# Changes to a nanobody against a bacterial PadR N-terminal domain-containing protein

Target, a PadR transcription regulator N-terminal domain-containing protein: MKKPAAPLTPAVFHILLALADGPLHGYAIMQAVEESAGPTPPMGPGTIYGSLQRMEEAGLVKELPAPGDDRRRTFALQPAGRRALAGEAERLARLTALVRSKRLVPDEA

Starting nanobody (both chains are numbered sequentially): DVQLVESGGGSVQAGGSLRLSCAASGKTYSIFAMGWFRQAPGKEREGVAAGGFLSTGTYYADSVKGRFTVSLDNAENTVYLQMNSLKPEDTALYYCAAGRPYEIDSVSESYFDYWGQGTQVTVSS

In silico complex, binder last:
């Protein structure tokens, strides 16, 4: 039986989620993460950019070659990053199904 | 290169608590995991606890489960070991280690490329 994968850190998960629809500049990634993760726990620029560097070294994302004069760094999902995101999405779907099965809203009576 | 600096060791009576810290500096983006090993006199070095920067998975030796908690701070490139309910057999030189495993399902020395000098923990009865 395969050992279940551990959850991604919030920073890694939300960065992957931000890049799911295409490459983004680092600032756009930061904005998307703030929107999807919310303010708690706060994820500052250091955490987000540090995670991007580790994710690139790990092969989850890749910095795209900058066209000519563009100094903004753009990042895209790699196949391994997409697989990691999909695995986390599947884990969340299972947890959501379990929560729904517990009848947490008692106003039927 | 990555340099590791441990702190927080010391002496405590059985039942007490200590918190170890280890900060990484240098090429910190090249490490994905940090953890703690220990070596008691006359014994082989053993893995104690480890965690990752990319996932929330953690590993604990059976002898410390429920008493020790490892945690990582991505922004500070730091690993902590909160040691509670300390026993005399926890007396050892504790080493911080850092390496590249993406998932933590064991604490093998071969996963870790960088090592601190160690910090002494002494638990008296």
């Amino acid at each position: 039986m395969k050992k279940p994968a551990a959850p991604l850190t919030p920073a890694v998960f939300h960065i992957l989620l931000a890049l799911a629809d295409g490459p983004l500049h680092g600032y756009a990634i930061m904005q998307a993460v703030e929107e999807s993760a919310g303010p708690t726990p706060p994820m500052g620029p250091g955490t987000i950019y540090g995670s991007l560097q580790r994710m690139e070294e790990a092969g989850l994302v890749k910095e795209l070659p900058a066209p000519g004069d563009d100094r903004r760094r753009t990042f895209a999902l790699q196949p391994a990053g997409r697989r990691a995101l999909a695995g986390e999405a599947e884990r969340l779907a299972r947890l959501t199904a379990l929560v729904r099965s517990k009848r947490l809203v008692p106003d039927e009576a | 290169d990555v340099q590791l600096v441990e702190s927080g060791g010391g002496s405590v009576q059985a039942g007490g608590s200590l918190r170890l810290s280890c900060a990484a500096s240098g090429k910190t983006y090249s490490i994905f995991a940090m953890g703690w090993f220990r070596q008691a006199p006359g014994k082989e070095r053993e893995g104690v606890a480890a965690g990752g920067f990319l996932s929330t998975g953690t590993y604990y030796a059976d002898s410390v489960k429920g008493r020790f908690t490892v945690s990582l701070d991505n922004a500070e490139n730091t690993v902590y070991l909160q040691m509670n309910s300390l026993k005399p057999e926890d007396t050892a030189l504790y080493y911080c280690a850092a390496g590249r495993p993406y998932e933590i399902d064991s604490v093998s020395e071969s996963y870790f490329d960088y090592w601190g000098q160690g910090t002494q923990v002494t638990v008296s009865s």

All structures and outcomes described here are computed predictions rather than experimental measurements.

## I31W

Computed against the starting design, I31W is strongly negative for binding. In CDR1 of the binder, I31 hydrogen-bonds through its backbone to target R54. With tryptophan, the complex has no reliable modelled arrangement. The bulky ring may disturb the loop shape that presents this backbone.

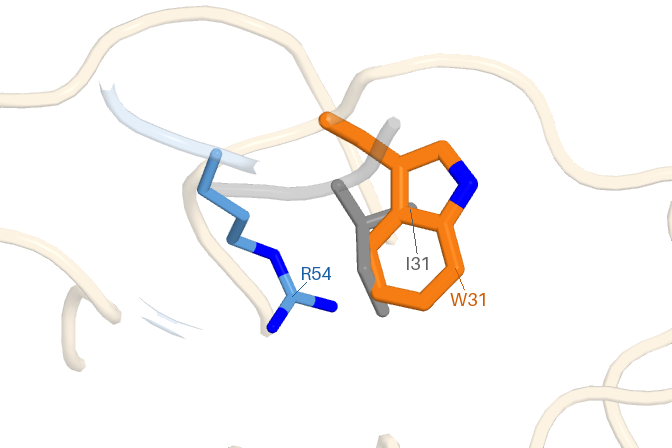
I31W near target R54, with the old side chain in gray, the new one in orange and target residues in blue. Dashes in these pictures mark polar contacts in a single prediction; the discussion ignores those that don't recur across predictions.

## Y102I

Provided Y102I is present, the binder's predicted hold on the target tightens greatly. The CDR3 tyrosine makes no consistent target contact, whereas isoleucine rests against target A58. A compact, nonpolar side chain plausibly suits the methyl group of this helical alanine. The variant becomes the baseline.

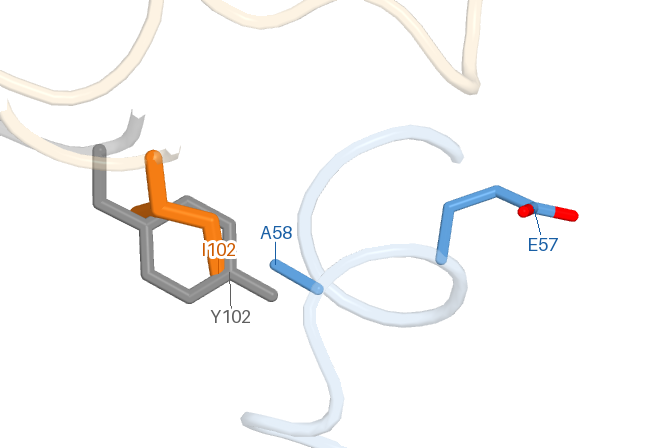
Y102I with target E57 and A58.

## D105N

If D105N is introduced, binding is predicted to weaken. Binder D105 in CDR3 grazes target K3, and asparagine makes no lasting contact. Neutralizing the aspartate may remove an attraction to that lysine. A salt bridge from binder R100 to target E57, seen in the starting design, returns but does not compensate, and D105 stays.

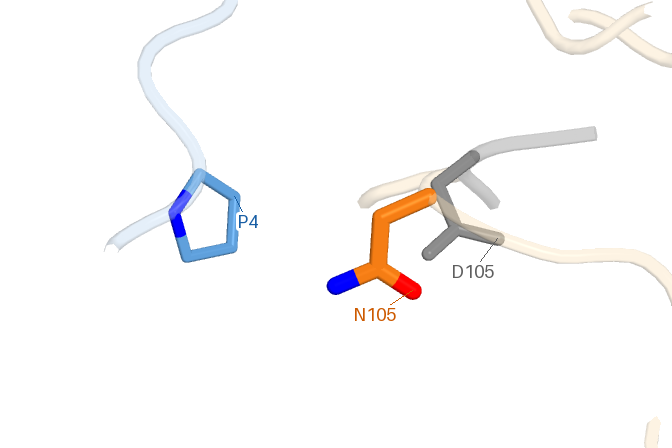
D105N with target P4.

## F32K

Engineered into the baseline, F32K sharply loosens predicted binding. Binder F32 in CDR1 lies against target R54, E57 and A58, and the lysine variant cannot be placed with confidence. Lysine could in principle pair with E57, but it gives up a broad nonpolar face and brings positive charge near R54.

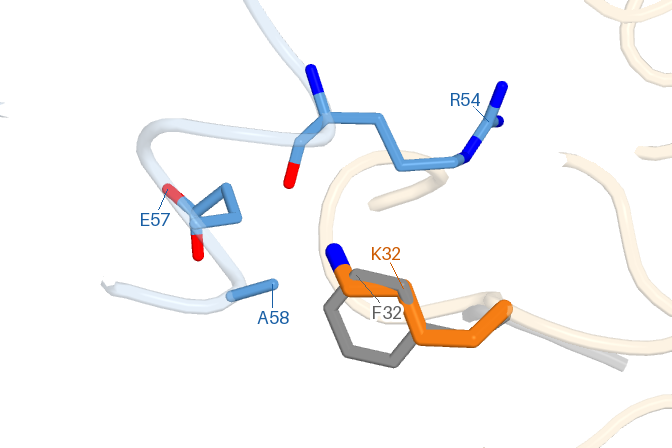
F32K laid onto the earlier design's pose, with target R54, E57 and A58.

## F32H

Computed against the baseline, F32H is strongly unfavorable for binding. The phenylalanine's contacts with target R54, E57 and A58 give way to an uncertain binding arrangement. Histidine is smaller and more polar, which suggests that a flat ring alone is insufficient here.

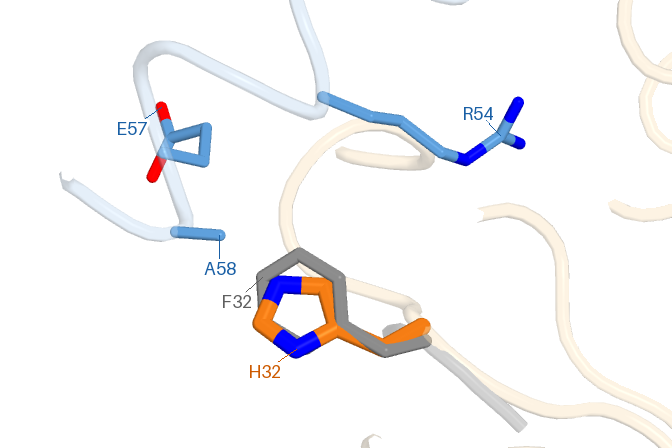
F32H with target R54, E57 and A58.

## F53Q

With F53Q present, the binder's modelled grip is much looser. Binder F53 in CDR2 sits against target R54, while the glutamine variant yields no dependable complex. An aromatic ring can cover an arginine's hydrocarbon stem or attract its charged tip, and a flexible amide is probably a poor substitute.

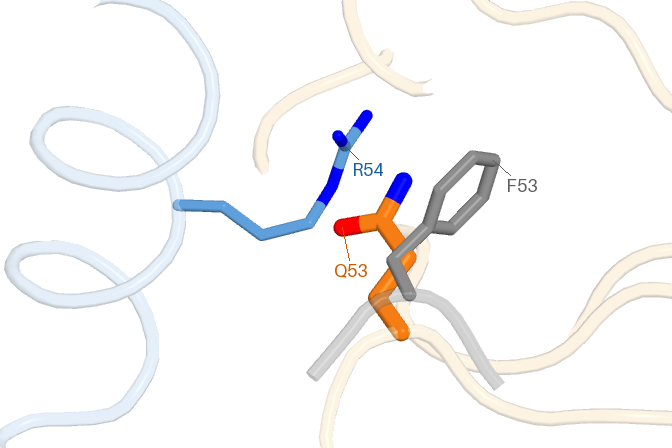
F53Q laid onto the earlier design's pose, with target R54.

## Y29L

If Y29L is introduced, predicted binding weakens markedly. Binder Y29 in CDR1 covers target G50, Q53 and R54 and also hydrogen-bonds to Q53. With leucine, the binder's position becomes uncertain. Leucine lacks both the ring and the hydroxyl, and this variant cannot show which loss matters more.

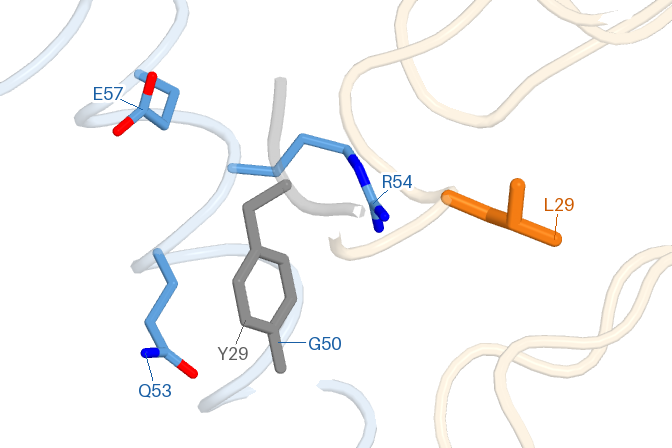
Y29L laid onto the earlier design's pose, with target G50, Q53, R54 and E57.

## I31Y

Built into the baseline, I31Y greatly loosens predicted binding. The backbone hydrogen bond to target R54 survives, but the binder shifts, parting its L54 from target R54 and its framework A75 from target G46. Together with I31W, this suggests that large aromatic side chains at position 31 upset the seating of the binder.

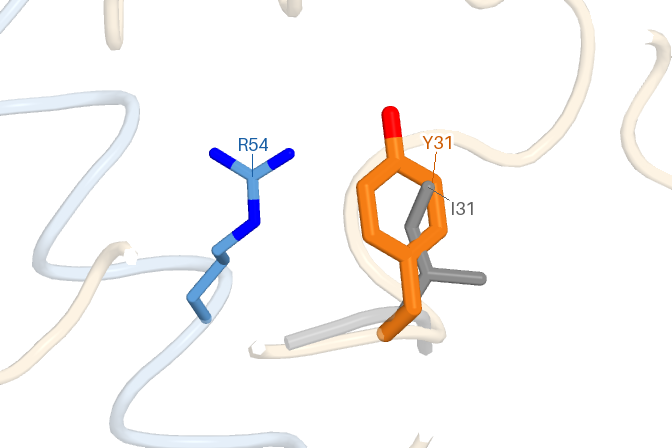
I31Y with target R54.

## S55T

Computed against the baseline, S55T is positive for binding. Both serine and threonine at this CDR2 position touch A6 in the target's N-terminal loop, so the contacts do not explain the gain. Threonine's branching may steady the local backbone. The baseline now carries Y102I+S55T.

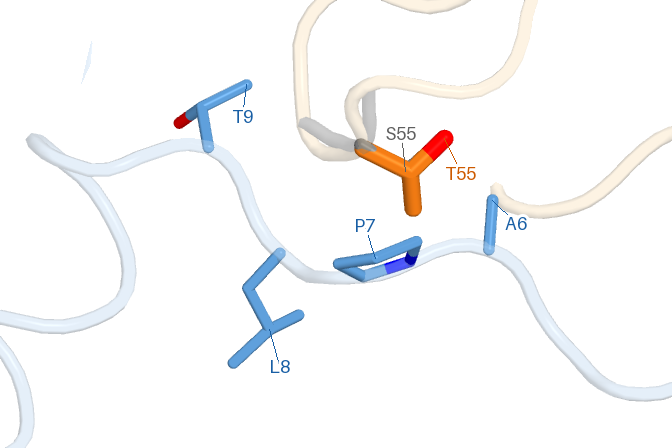
S55T with target A6, P7, L8 and T9.

## F32V

With F32V in place, the binder's hold is expected to loosen considerably. Where phenylalanine spans target R54, E57 and A58, valine only brushes R54. Binder T28 also loses its backbone hydrogen bond to target R54, and a new bond from framework N74 to target S51 does not make up the difference. Valine is nonpolar but apparently too short.

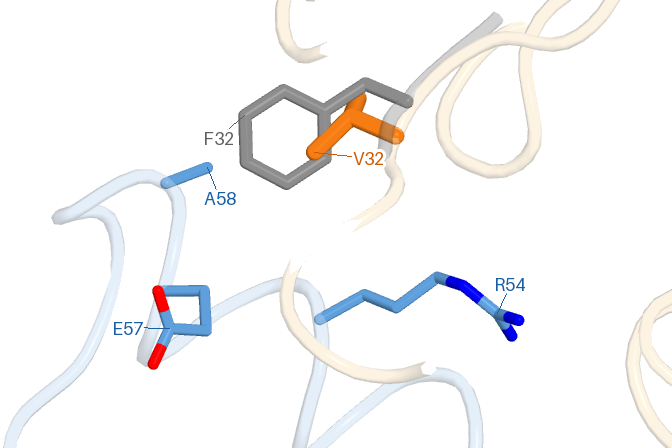
F32V with target R54, E57 and A58.

## F32H with S55T present

If F32H is introduced into the updated baseline, predicted binding again weakens sharply. This time histidine is modelled against target R54 and A58, but it lacks phenylalanine's contact with E57. The lysine, histidine and valine results all point to a need for a large hydrophobic ring at position 32.

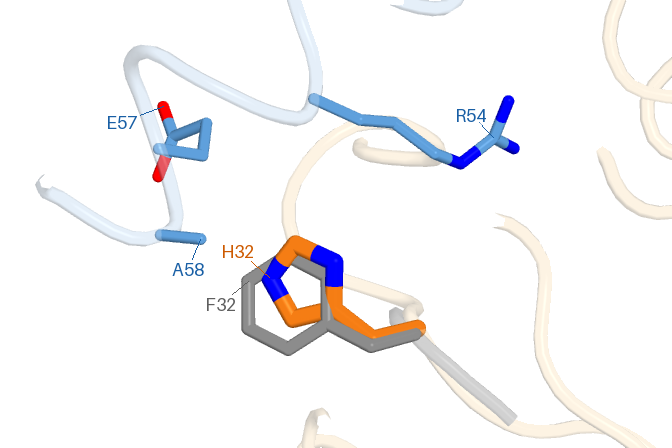
F32H with target R54, E57 and A58.

## G52L

Engineered into the baseline, G52L tightens predicted binding. Neither glycine nor leucine at this CDR2 position is in regular contact with the target. Elsewhere, binder S30 comes to rest against target E57, and binder T55 reaches target L8. The effect is probably indirect, with leucine supporting the loops from within the binder. The baseline becomes Y102I+S55T+G52L.

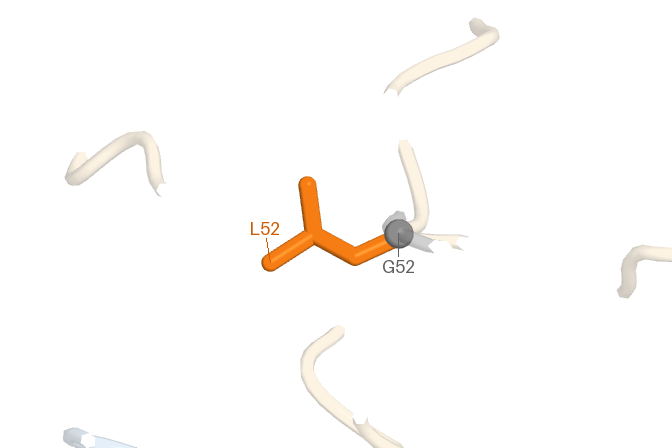
G52L, with no target residue close enough to be drawn.

## T56P

Computed against the baseline, T56P is heavily negative for binding. Binder T56 in CDR2 hydrogen-bonds to the backbone of target P7 through both its own backbone and its side chain. Proline touches target P7 and L8, but has neither an amide hydrogen nor a hydroxyl to donate, which likely explains much of the decline. Binder T55 also separates from target A6 and L8, and binder L54 from target R54.

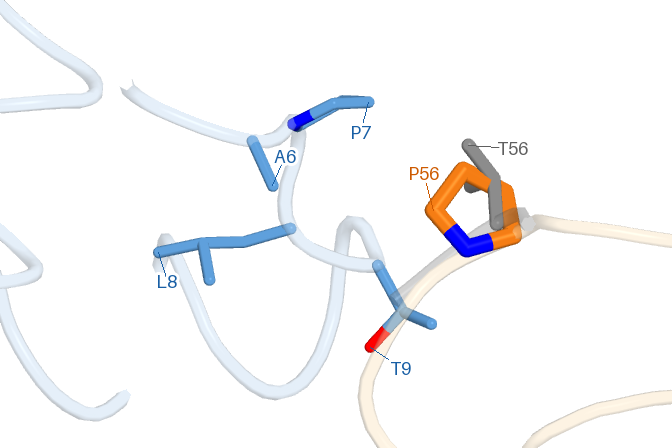
T56P with target A6, P7, L8 and T9.

## E103D

Provided E103D is present, the binder's predicted hold stays about the same. The CDR3 glutamate only skims target P4, and the shorter aspartate has no persistent contact. That marginal touch appears dispensable, although the role of the negative charge is untested. The baseline keeps E103.

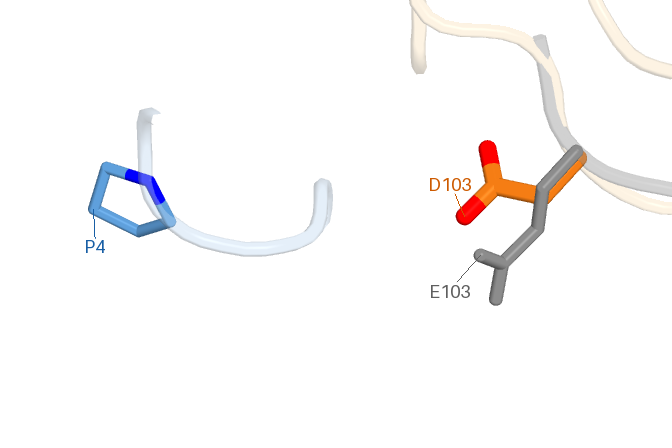
E103D with target P4.

## I102V

If I102V is introduced, binding is expected to change little. In this baseline, isoleucine makes only light contact with target A58, as does valine. Binder L54 loses its contact with target R54 without an evident cost. Either branched aliphatic residue seems to serve, so the earlier gain may owe as much to removing tyrosine as to touching A58. I102 is retained.

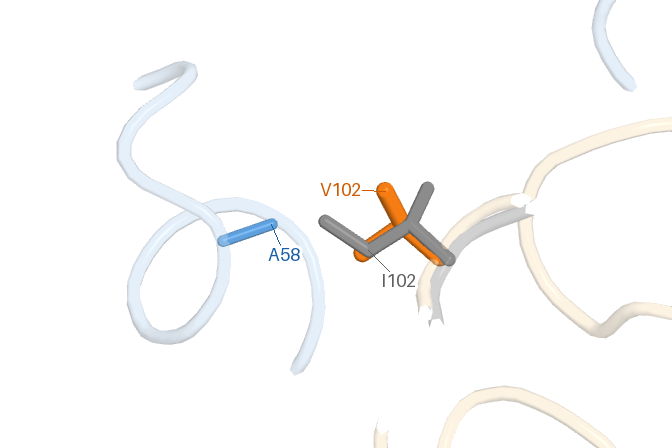
I102V with target A58.

## L54F

Placed in the baseline, L54F loosens predicted binding. Binder L54 in CDR2 forms a backbone-to-backbone hydrogen bond with target T9 and leans on target R54. Phenylalanine keeps both and also reaches target V12, M55, A58 and L60. These added contacts do not account for the decline, though the ring may crowd the site. Leucine stays.

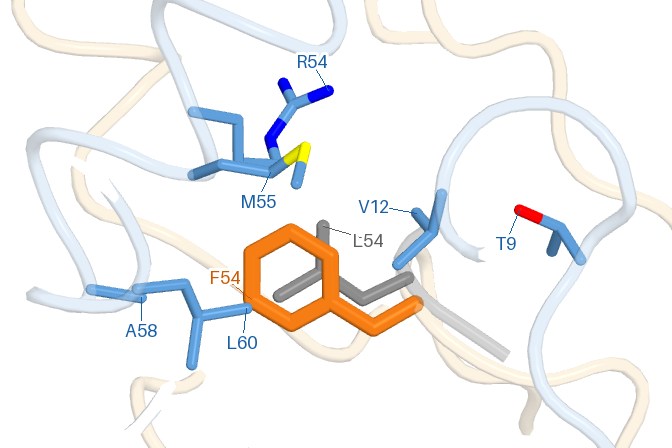
L54F with target T9, V12, R54, M55, A58 and L60.

## Final design

The best design carries G52L+S55T+Y102I. It is predicted to bind far better than the starting nanobody, and its interface is modelled with confidence.

Final sequence: DVQLVESGGGSVQAGGSLRLSCAASGKTYSIFAMGWFRQAPGKEREGVAAGLFLTTGTYYADSVKGRFTVSLDNAENTVYLQMNSLKPEDTALYYCAAGRPIEIDSVSESYFDYWGQGTQVTVSS

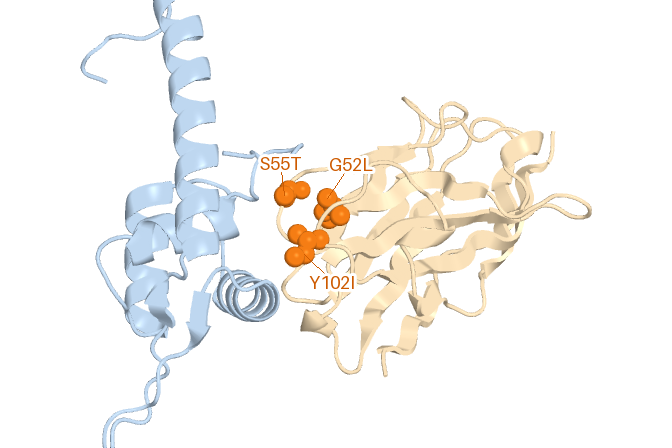
The whole final complex, with the target in pale blue, the binder in pale orange and side chains that differ from the start as orange spheres.

## What the predictions favor

The interface centers on target R54. The binder hydrogen-bonds to it through the backbones of T28 and I31 and through framework N74 and N77, and surrounds it with Y29, F32, F53 and L54. The predictions favor keeping tyrosine at binder position 29 and phenylalanine at 32 and 53, since every smaller or more polar replacement tried carries a large penalty. Extra bulk is also disfavored nearby, where isoleucine is preferred to tryptophan or tyrosine at 31, and leucine to phenylalanine at 54.

The target's N-terminal loop provides a second anchor through backbone hydrogen bonds, from T9 to binder L54 and from P7 to binder T56. Threonine suits binder positions 55 and 56, and proline at 56 is best avoided. Leucine is favored over glycine at 52, apparently as indirect support.

In CDR3, the predictions favor isoleucine or valine over tyrosine at 102, beside target A58, and aspartate over asparagine at 105. Position 103 accepts either acidic residue. Added contacts alone are a poor guide for this target, whose modelled complexes reward a close aromatic fit around R54 and intact hydrogen bonds to the N-terminal loop.